Antibody mutations against a bacterial carrier domain

The starting design is an antibody Fv that sits with its heavy-chain CDR-H3 against a helix near the end of its target, a bacterial carrier domain-containing protein.

Target: MIFEKLLTVFREVFLDEDLQIDGSTTAQDIPGWDSFVHVTLMVKVEETFGVQFDDDEIGGLADVGELQQLIAGKLG

Starting design: VH: QVQLVQSGAEVKKPGASVKVSCKASGYTFTDFAIHWVRQAPGQGLEWIGKIYPDSGKTHFNQKFEDRATLTVDRSTSTVYMELSSLRSEDTAVYYCAKPYGWGFAYWGQGTTVTVSS VL: DIQMTQSPSSLSASVGDRVTITCRTSGNIGRQLAWYQQKPGKAPKLLIYNADSLADAVPSRFSGSGSGTDYTLTISSLQPEDFATYYCQHSYGRLATFGGGTKVEIK

Folding the sequences together gives this model.
């Protein structure tokens, strides 16, 4: 459930309906994932899941798997 | 209910290898990393590494990179931890754990590995 | 690598006391921090995740606080069942590191 929504968010933000991701995916793996897009991505995630991240949480994420863990912890 | 069930106790000689299993249930197995942690008698907790079950990608504590291997069998929702070239200081209880946010909320029951001559 | 210093290594306290345990890191860990309680012969029990979020079924006398490099676990009124060893743990940089532990003993 979380992953499928997250994949939809990634595809919307990166404008690529065929984008594939997994827990090990990093910013270096997706063309165009710079600091501005990262903030946009996090805002869209917050809206989609009804959660809030602070600046330290946003800046500390290393891969999609960590983002998924953070979302799950906030929903709980 | 999230549950992590580990394989039974092992007794090994120095130089051997050990392989411990961790079977997960009660959640979507491929959604979360599985971590491995050990604790030698009378000592603190020591993180060994983690595996992402969807990709098989691993990250290790540098101390274990040369000797530890993590693998996954997605069809049985099972992670395996193998530690090679065992020494007496590898005697410990080995735990698998599942994260929830930035914490390990679920732990296996532990597997005692004893390395002795 | 991000180093972690947990203090004190042990303390003695009476039932009802306020107990504070600290972890300090060598760099900002983005609140990727947890606290655990461990009793002899048992797996660690998660108390706090995300630096300040109370884990399921954990009594409200436990709380976490902090950000950046300084983090604190507080037990507001120590109970007999709280005598245990406590560990902090960060998850920064796709790695994890545990603190050295704090043994809490009855005075």
């Amino acid at each position: 459930m979380i992953f499928e929504k997250l994949l939809t968010v990634f595809r919307e933000v990166f404008l690529d309906e065929d984008l594939q991701i997994d827990g090990s995916t990093t910013a270096q793996d997706i063309p165009g994932w710079d600091s501005f897009v990262h903030v946009t991505l996090m805002v869209k995630v917050e809206e989609t899941f009804g959660v809030q991240f602070d600046d330290d949480e946003i800046g500390g994420l290393a891969d999609v798997g960590e983002l998924q863990q953070l979302i799950a912890g906030k929903l709980g | 209910q999230v549950q992590l069930v580990q394989s039974g106790a092992e007794v090994k000689k120095p130089g051997a290898s050990v392989k411990v299993s961790c079977k997960a249930s009660g959640y979507t197995f491929t959604d979360f990393a599985i971590h491995w942690v050990r604790q030698a008698p009378g000592q603190g907790l020591e993180w060994i590494g983690k595996i992402y079950p969807d990709s098989g990608k691993t990250h290790f504590n540098q101390k274990f990179e040369d000797r530890a291997t993590l693998t996954v069998d997605r069809s049985t929702s099972t992670v395996y931890m193998e530690l090679s070239s065992l020494r007496s200081e590898d005697t410990a209880v080995y735990y698998c754990a599942k994260p929830y946010g930035w914490g390990f909320a679920y732990w296996g029951q532990g597997t005692t590995v004893t390395v002795s001559s | 690598d991000i180093q972690m210093t947990q203090s004190p290594s042990s303390l003695s306290a009476s039932v009802g006391d306020r107990v504070t345990i600290t972890c300090r890191t060598s760099g900002n860990i983005g609140r990727q921090l947890a606290w655990y309680q461990q009793k002899p012969g048992k797996a660690p029990k998660l108390l706090i995740y995300n630096a300040d979020s109370l884990a399921d079924a954990v009594p409200s006398r436990f709380s976490g606080s902090g950000s950046g490099t300084d983090y604190t676990l507080t037990i507001s009124s120590l109970q007999p069942e709280d005598f245990a060893t406590y560990y902090c743990q960060h998850s920064y940089g796709r790695l994890a590191t545990f603190g050295g532990g704090t043994k809490v003993e009855i005075k």

Numbering runs sequentially along each chain, without an antibody numbering scheme. CDR-H3 covers the target's E66 to G73, CDR-H2 meets its D22 to S24 loop and D63, and the light chain reaches toward its acidic D54 and D56. All structures and outcomes here are computed, and none has been checked by experiment. Each trial mutates the parent, meaning the best design so far, and is compared with it.

Trial 1 is heavy-chain W102F, in CDR-H3, where the tryptophan packs against target L61, E66 and L70. Predicted affinity rises, and the mutation is kept. Phenylalanine touches the same residues, so the smaller ring may simply fit this partly hydrophobic patch more comfortably.

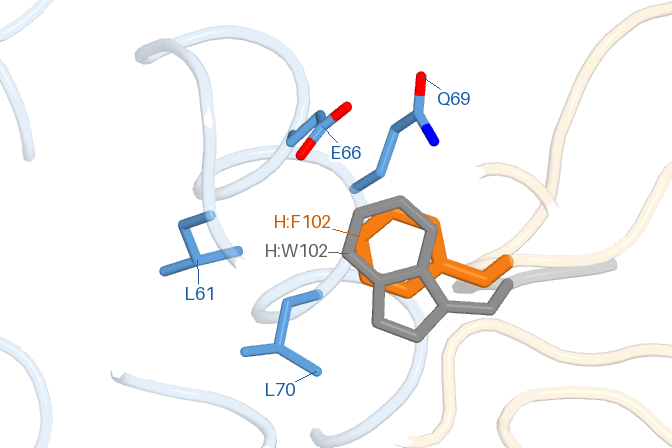
Heavy-chain W102F beside target L61, E66, Q69 and L70, with the old side chain gray, the new one orange and target residues blue. Here and below, any dashes link polar atoms that lie close in one sampled model; only those that persist from model to model count as bonds in the text.

Trial 2 makes light-chain Y92R in CDR-L3, replacing a ring that rests on target G60. This is expected to hurt. Arginine still reaches G60 and light-chain Q32 gains a hydrogen bond to target E66, but heavy-chain D31 loses its backbone bond to target Q68. A flat ring probably covers the exposed glycine better than a flexible, charged chain.

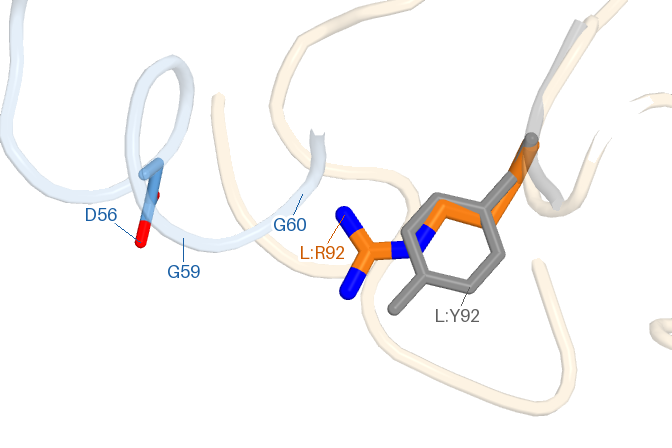
Light-chain Y92R with target D56, G59 and G60.

In trial 3, heavy-chain D31Q changes a CDR-H1 aspartate that packs against target Q68 and hydrogen-bonds to it through its own backbone. Predicted affinity is lower. Glutamine lies against target F3 instead, and heavy-chain contacts with target A72 and G23 are also lost. The longer side chain may shift the loop off Q68.

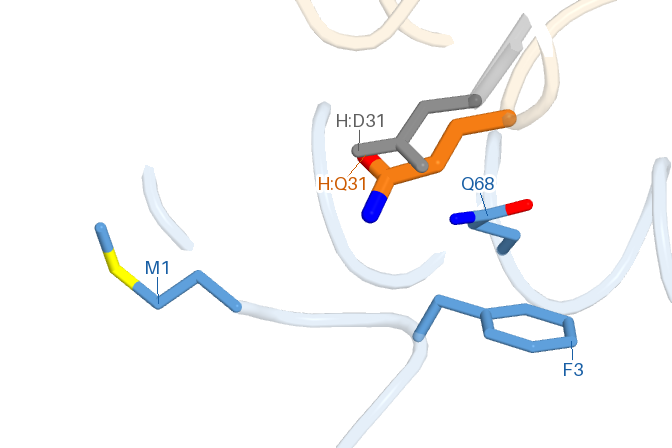
Heavy-chain D31Q with target M1, F3 and Q68.

Trial 4 combines light-chain Y49W+G93F. The framework tyrosine packs on target G73 and hydrogen-bonds to its backbone, while the CDR-L3 glycine only grazes target A62 and E66. The variant is expected to be a much weaker binder. Tryptophan stays on G73 without the hydrogen bond, phenylalanine meets A62, and neighboring light-chain R94 loses its packing on target D63. Crowding is plausible, though neither mutation can be blamed alone.

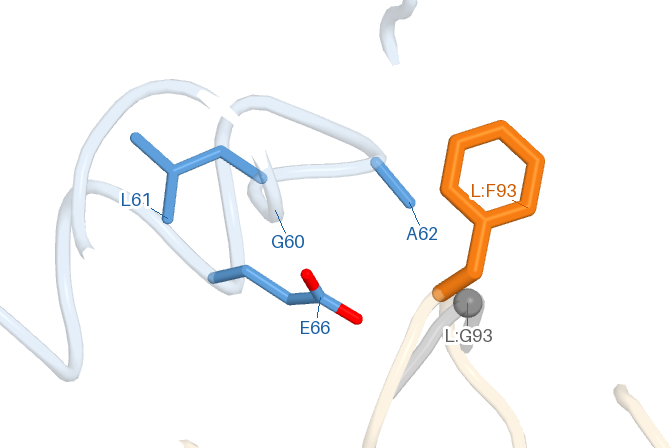
Light-chain G93F with target G60, L61, A62 and E66.

Trial 5, light-chain Y49R, replaces that same tyrosine on target G73. Predicted affinity rises sharply, and this becomes the parent. Arginine reaches G76, the last residue of the target sequence, and the backbones of heavy-chain Y100 and F102 gain hydrogen bonds to target Q69, although heavy-chain F32 lets go of target Q69 and A72. A long, positive side chain likely suits the exposed oxygens beyond the helix end, and may let CDR-H3 settle closer.

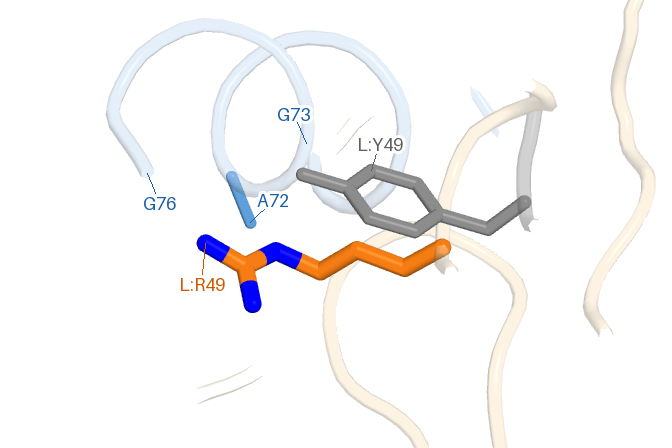
Light-chain Y49R with target A72, G73 and G76.

Trial 6 is heavy-chain G101F, at a CDR-H3 glycine whose backbone hydrogen-bonds to target Q69. It is predicted to destabilize the complex greatly. The ring finds target L70, G73 and K74, but the backbone bonds from heavy-chain positions 100 and 101 to Q69 disappear. Having no side chain is probably what lets this position hug the helix.

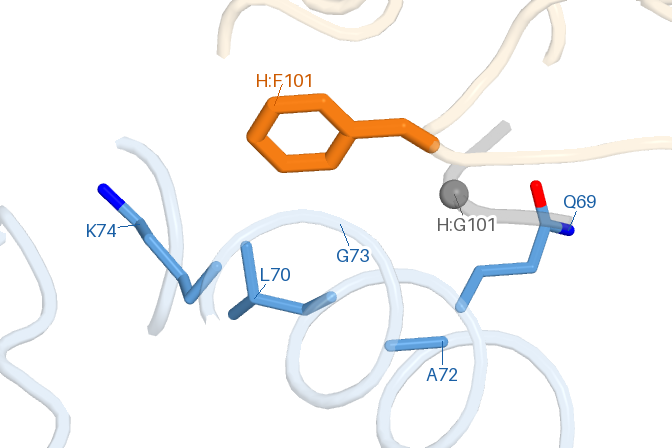
Heavy-chain G101F with target Q69, L70, A72, G73 and K74.

Trial 7 makes heavy-chain Y52F in CDR-H2. The tyrosine lies on target G23 and S24 and hydrogen-bonds to D63. Predicted affinity falls steeply. The variant cannot be placed on the target with confidence, so its contacts are unknown. Since only a hydroxyl is removed, the bond to D63 is probably an important anchor.

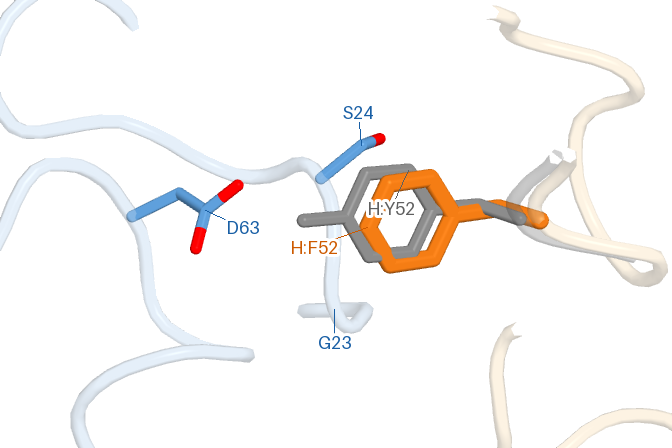
Heavy-chain Y52F overlaid on the parent's pose, with target G23, S24 and D63.

Trial 8 pairs heavy-chain D54E+Y100W. The CDR-H2 aspartate sits against the like-charged target D22, and the CDR-H3 tyrosine packs on target A72 with a backbone bond to Q69. Together they are expected to help, and both are carried forward. Tryptophan keeps those contacts, adds packing on target I2 and hydrogen-bonds to the A72 backbone. Glutamate still touches D22 without the close charge clash, while heavy-chain S55 bonds to D22 and the light-chain G68 backbone to target D56. Broader packing and eased repulsion may both contribute, but their shares cannot be separated.

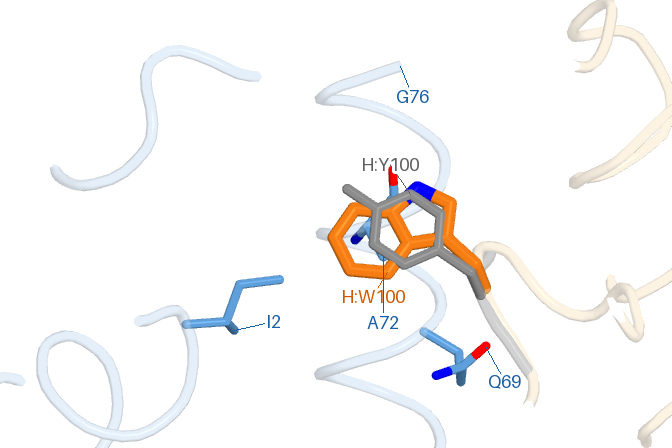
Heavy-chain Y100W with target I2, Q69, A72 and G76.

In trial 9, heavy-chain F32W enlarges a CDR-H1 ring that rests on target Q68. Predicted affinity is much lower. Tryptophan adds contact with target I2, yet light-chain R49 and G68 lose their hydrogen bonds to target G76 and D56. The extra bulk may tilt the Fv at the light chain's expense.

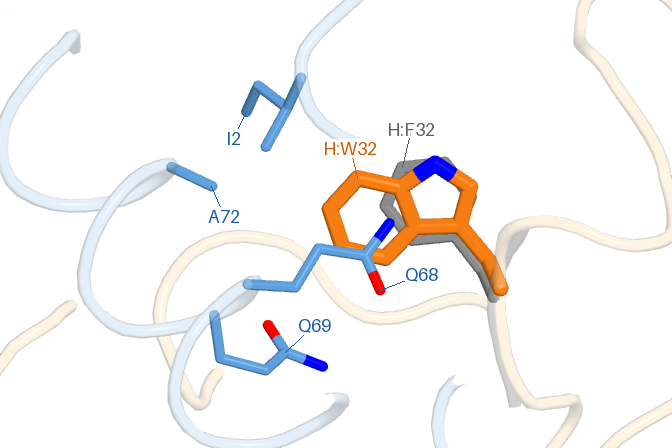
Heavy-chain F32W with target I2, Q68, Q69 and A72.

Trial 10 is heavy-chain D31E+F102D. In this parent the aspartate touches target F3 and bonds to Q68 through its backbone, and the phenylalanine packs on target E66, Q69 and L70, with a backbone bond to Q69. The pair is expected to hurt badly. No reliable pose emerges. Trading a ring for a negative charge beside E66 and L70 is a likely cause, but D31E could contribute too.

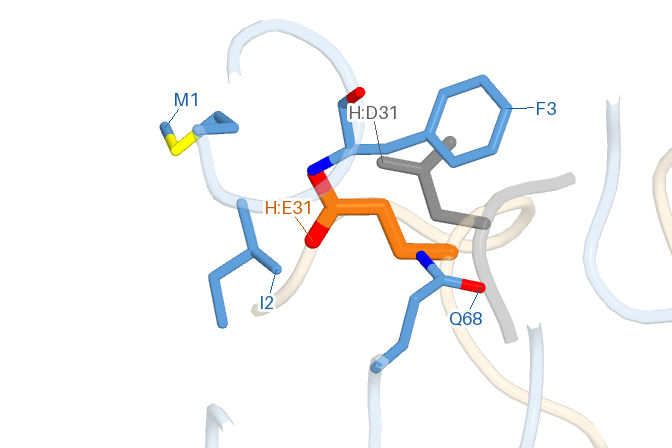
Heavy-chain D31E with target M1, I2, F3 and Q68.

Trial 11 changes the same aspartate by target F3 and Q68 on its own, as heavy-chain D31M. Predicted affinity drops a long way. Methionine preserves both contacts, and the only bond lost is the distant one from light-chain N28 to target D56. The contacts do not explain so large a change.

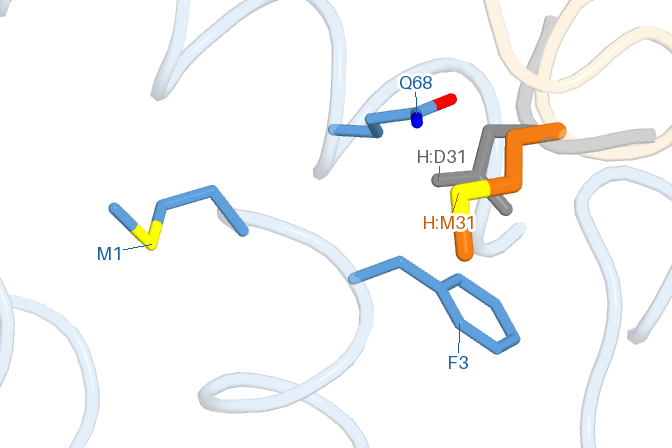
Heavy-chain D31M with target M1, F3 and Q68.

Trial 12 repeats heavy-chain Y52F on the current parent, where the tyrosine still covers target G23 and S24 and bonds to D63. The variant is expected to be a weaker binder. It docks differently, with the phenylalanine against target E47, again suggesting that the hydroxyl helps fix the Fv's position.

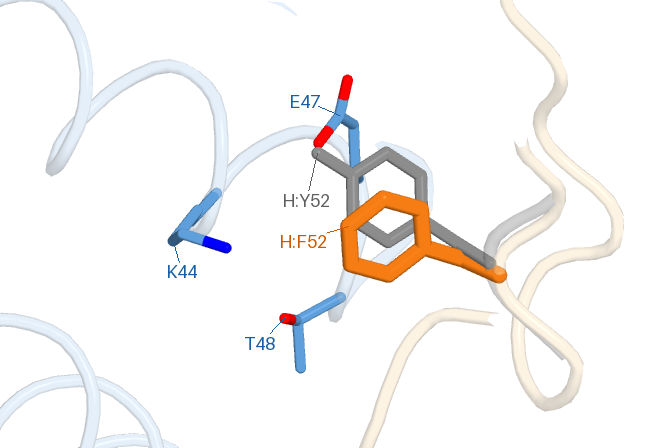
Heavy-chain Y52F with target K44, E47 and T48, the parent overlaid on the variant's pose.

Trial 13 joins heavy-chain P99V + light-chain G30L. The CDR-H3 proline packs against target Q69, and the CDR-L1 glycine brushes target D56 and E57. These mutations are predicted to destabilize the complex severely. The modelled placement is too uncertain to give contacts. Losing proline's rigidity or pushing leucine against an acidic patch could each be responsible.

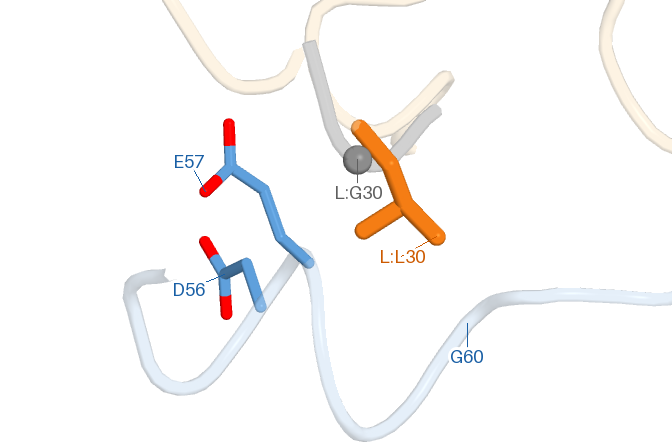
Light-chain G30L with target D56, E57 and G60.

Trial 14, light-chain S53L, alters a CDR-L2 serine in marginal contact with target G73. Predicted affinity is essentially unchanged, and the parent stays. Leucine packs on target K74, light-chain R49 moves its hydrogen bond from target G76 to G73, and light-chain N50 bonds to the target L70 backbone. This edge seems to trade contacts without net gain.

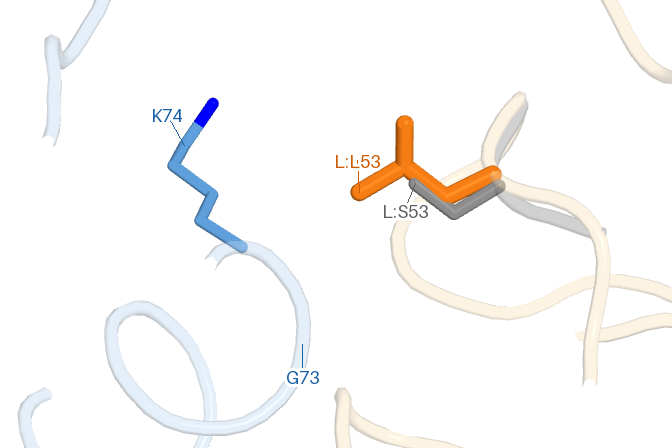
Light-chain S53L with target G73 and K74.

Trial 15 is heavy-chain P99K, replacing the proline on target Q69. Predicted affinity falls. Lysine still packs there, but light-chain R49 and G68 lose their bonds to target G76 and D56. Proline may hold CDR-H3 in a shape that seats both chains together.

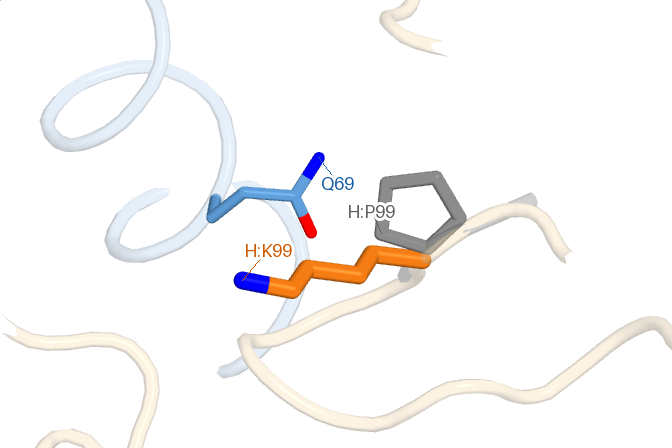
Heavy-chain P99K with target Q69.

The best design comes from trial 8 and carries heavy-chain D54E+Y100W+W102F with light-chain Y49R. Its interface is modelled with confidence, and its predicted affinity is much higher than that of the starting design.

Final design: VH: QVQLVQSGAEVKKPGASVKVSCKASGYTFTDFAIHWVRQAPGQGLEWIGKIYPESGKTHFNQKFEDRATLTVDRSTSTVYMELSSLRSEDTAVYYCAKPWGFGFAYWGQGTTVTVSS VL: DIQMTQSPSSLSASVGDRVTITCRTSGNIGRQLAWYQQKPGKAPKLLIRNADSLADAVPSRFSGSGSGTDYTLTISSLQPEDFATYYCQHSYGRLATFGGGTKVEIK

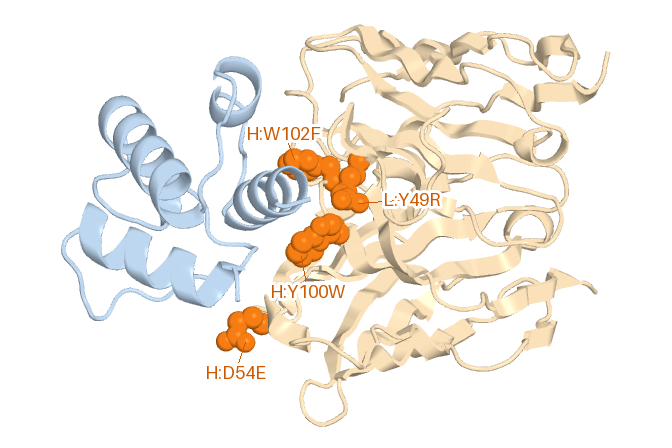
The whole final complex, with the target pale blue, the binder pale orange and the side chains that differ from the start as orange spheres.

The predictions favor a CDR-H3 lying close along the target helix, with its backbone bonded to target Q69. That means heavy-chain proline at 99, a large aromatic at 100, glycine at 101 and phenylalanine at 102. On one side, heavy-chain Y52 needs its hydroxyl for target D63, and aspartate at 31 and phenylalanine at 32 suit the area around target Q68. On the other, arginine at light-chain 49 suits the target's end at G76, tyrosine at light-chain 92 covers target G60, and light-chain N28 and R31 meet the acidic target D54, D56 and E57. Heavy-chain E54 is favored together with W100, though neither was tried alone.

The predictions argue against longer side chains at heavy-chain 31 and added bulk at heavy-chain 32 or 101. An acid at heavy-chain 102 and large residues at light-chain 30 or 93 are also suspect, though they were tried only in pairs. Extra packing is not expected to pay when it costs the hydrogen bonds that position the two chains.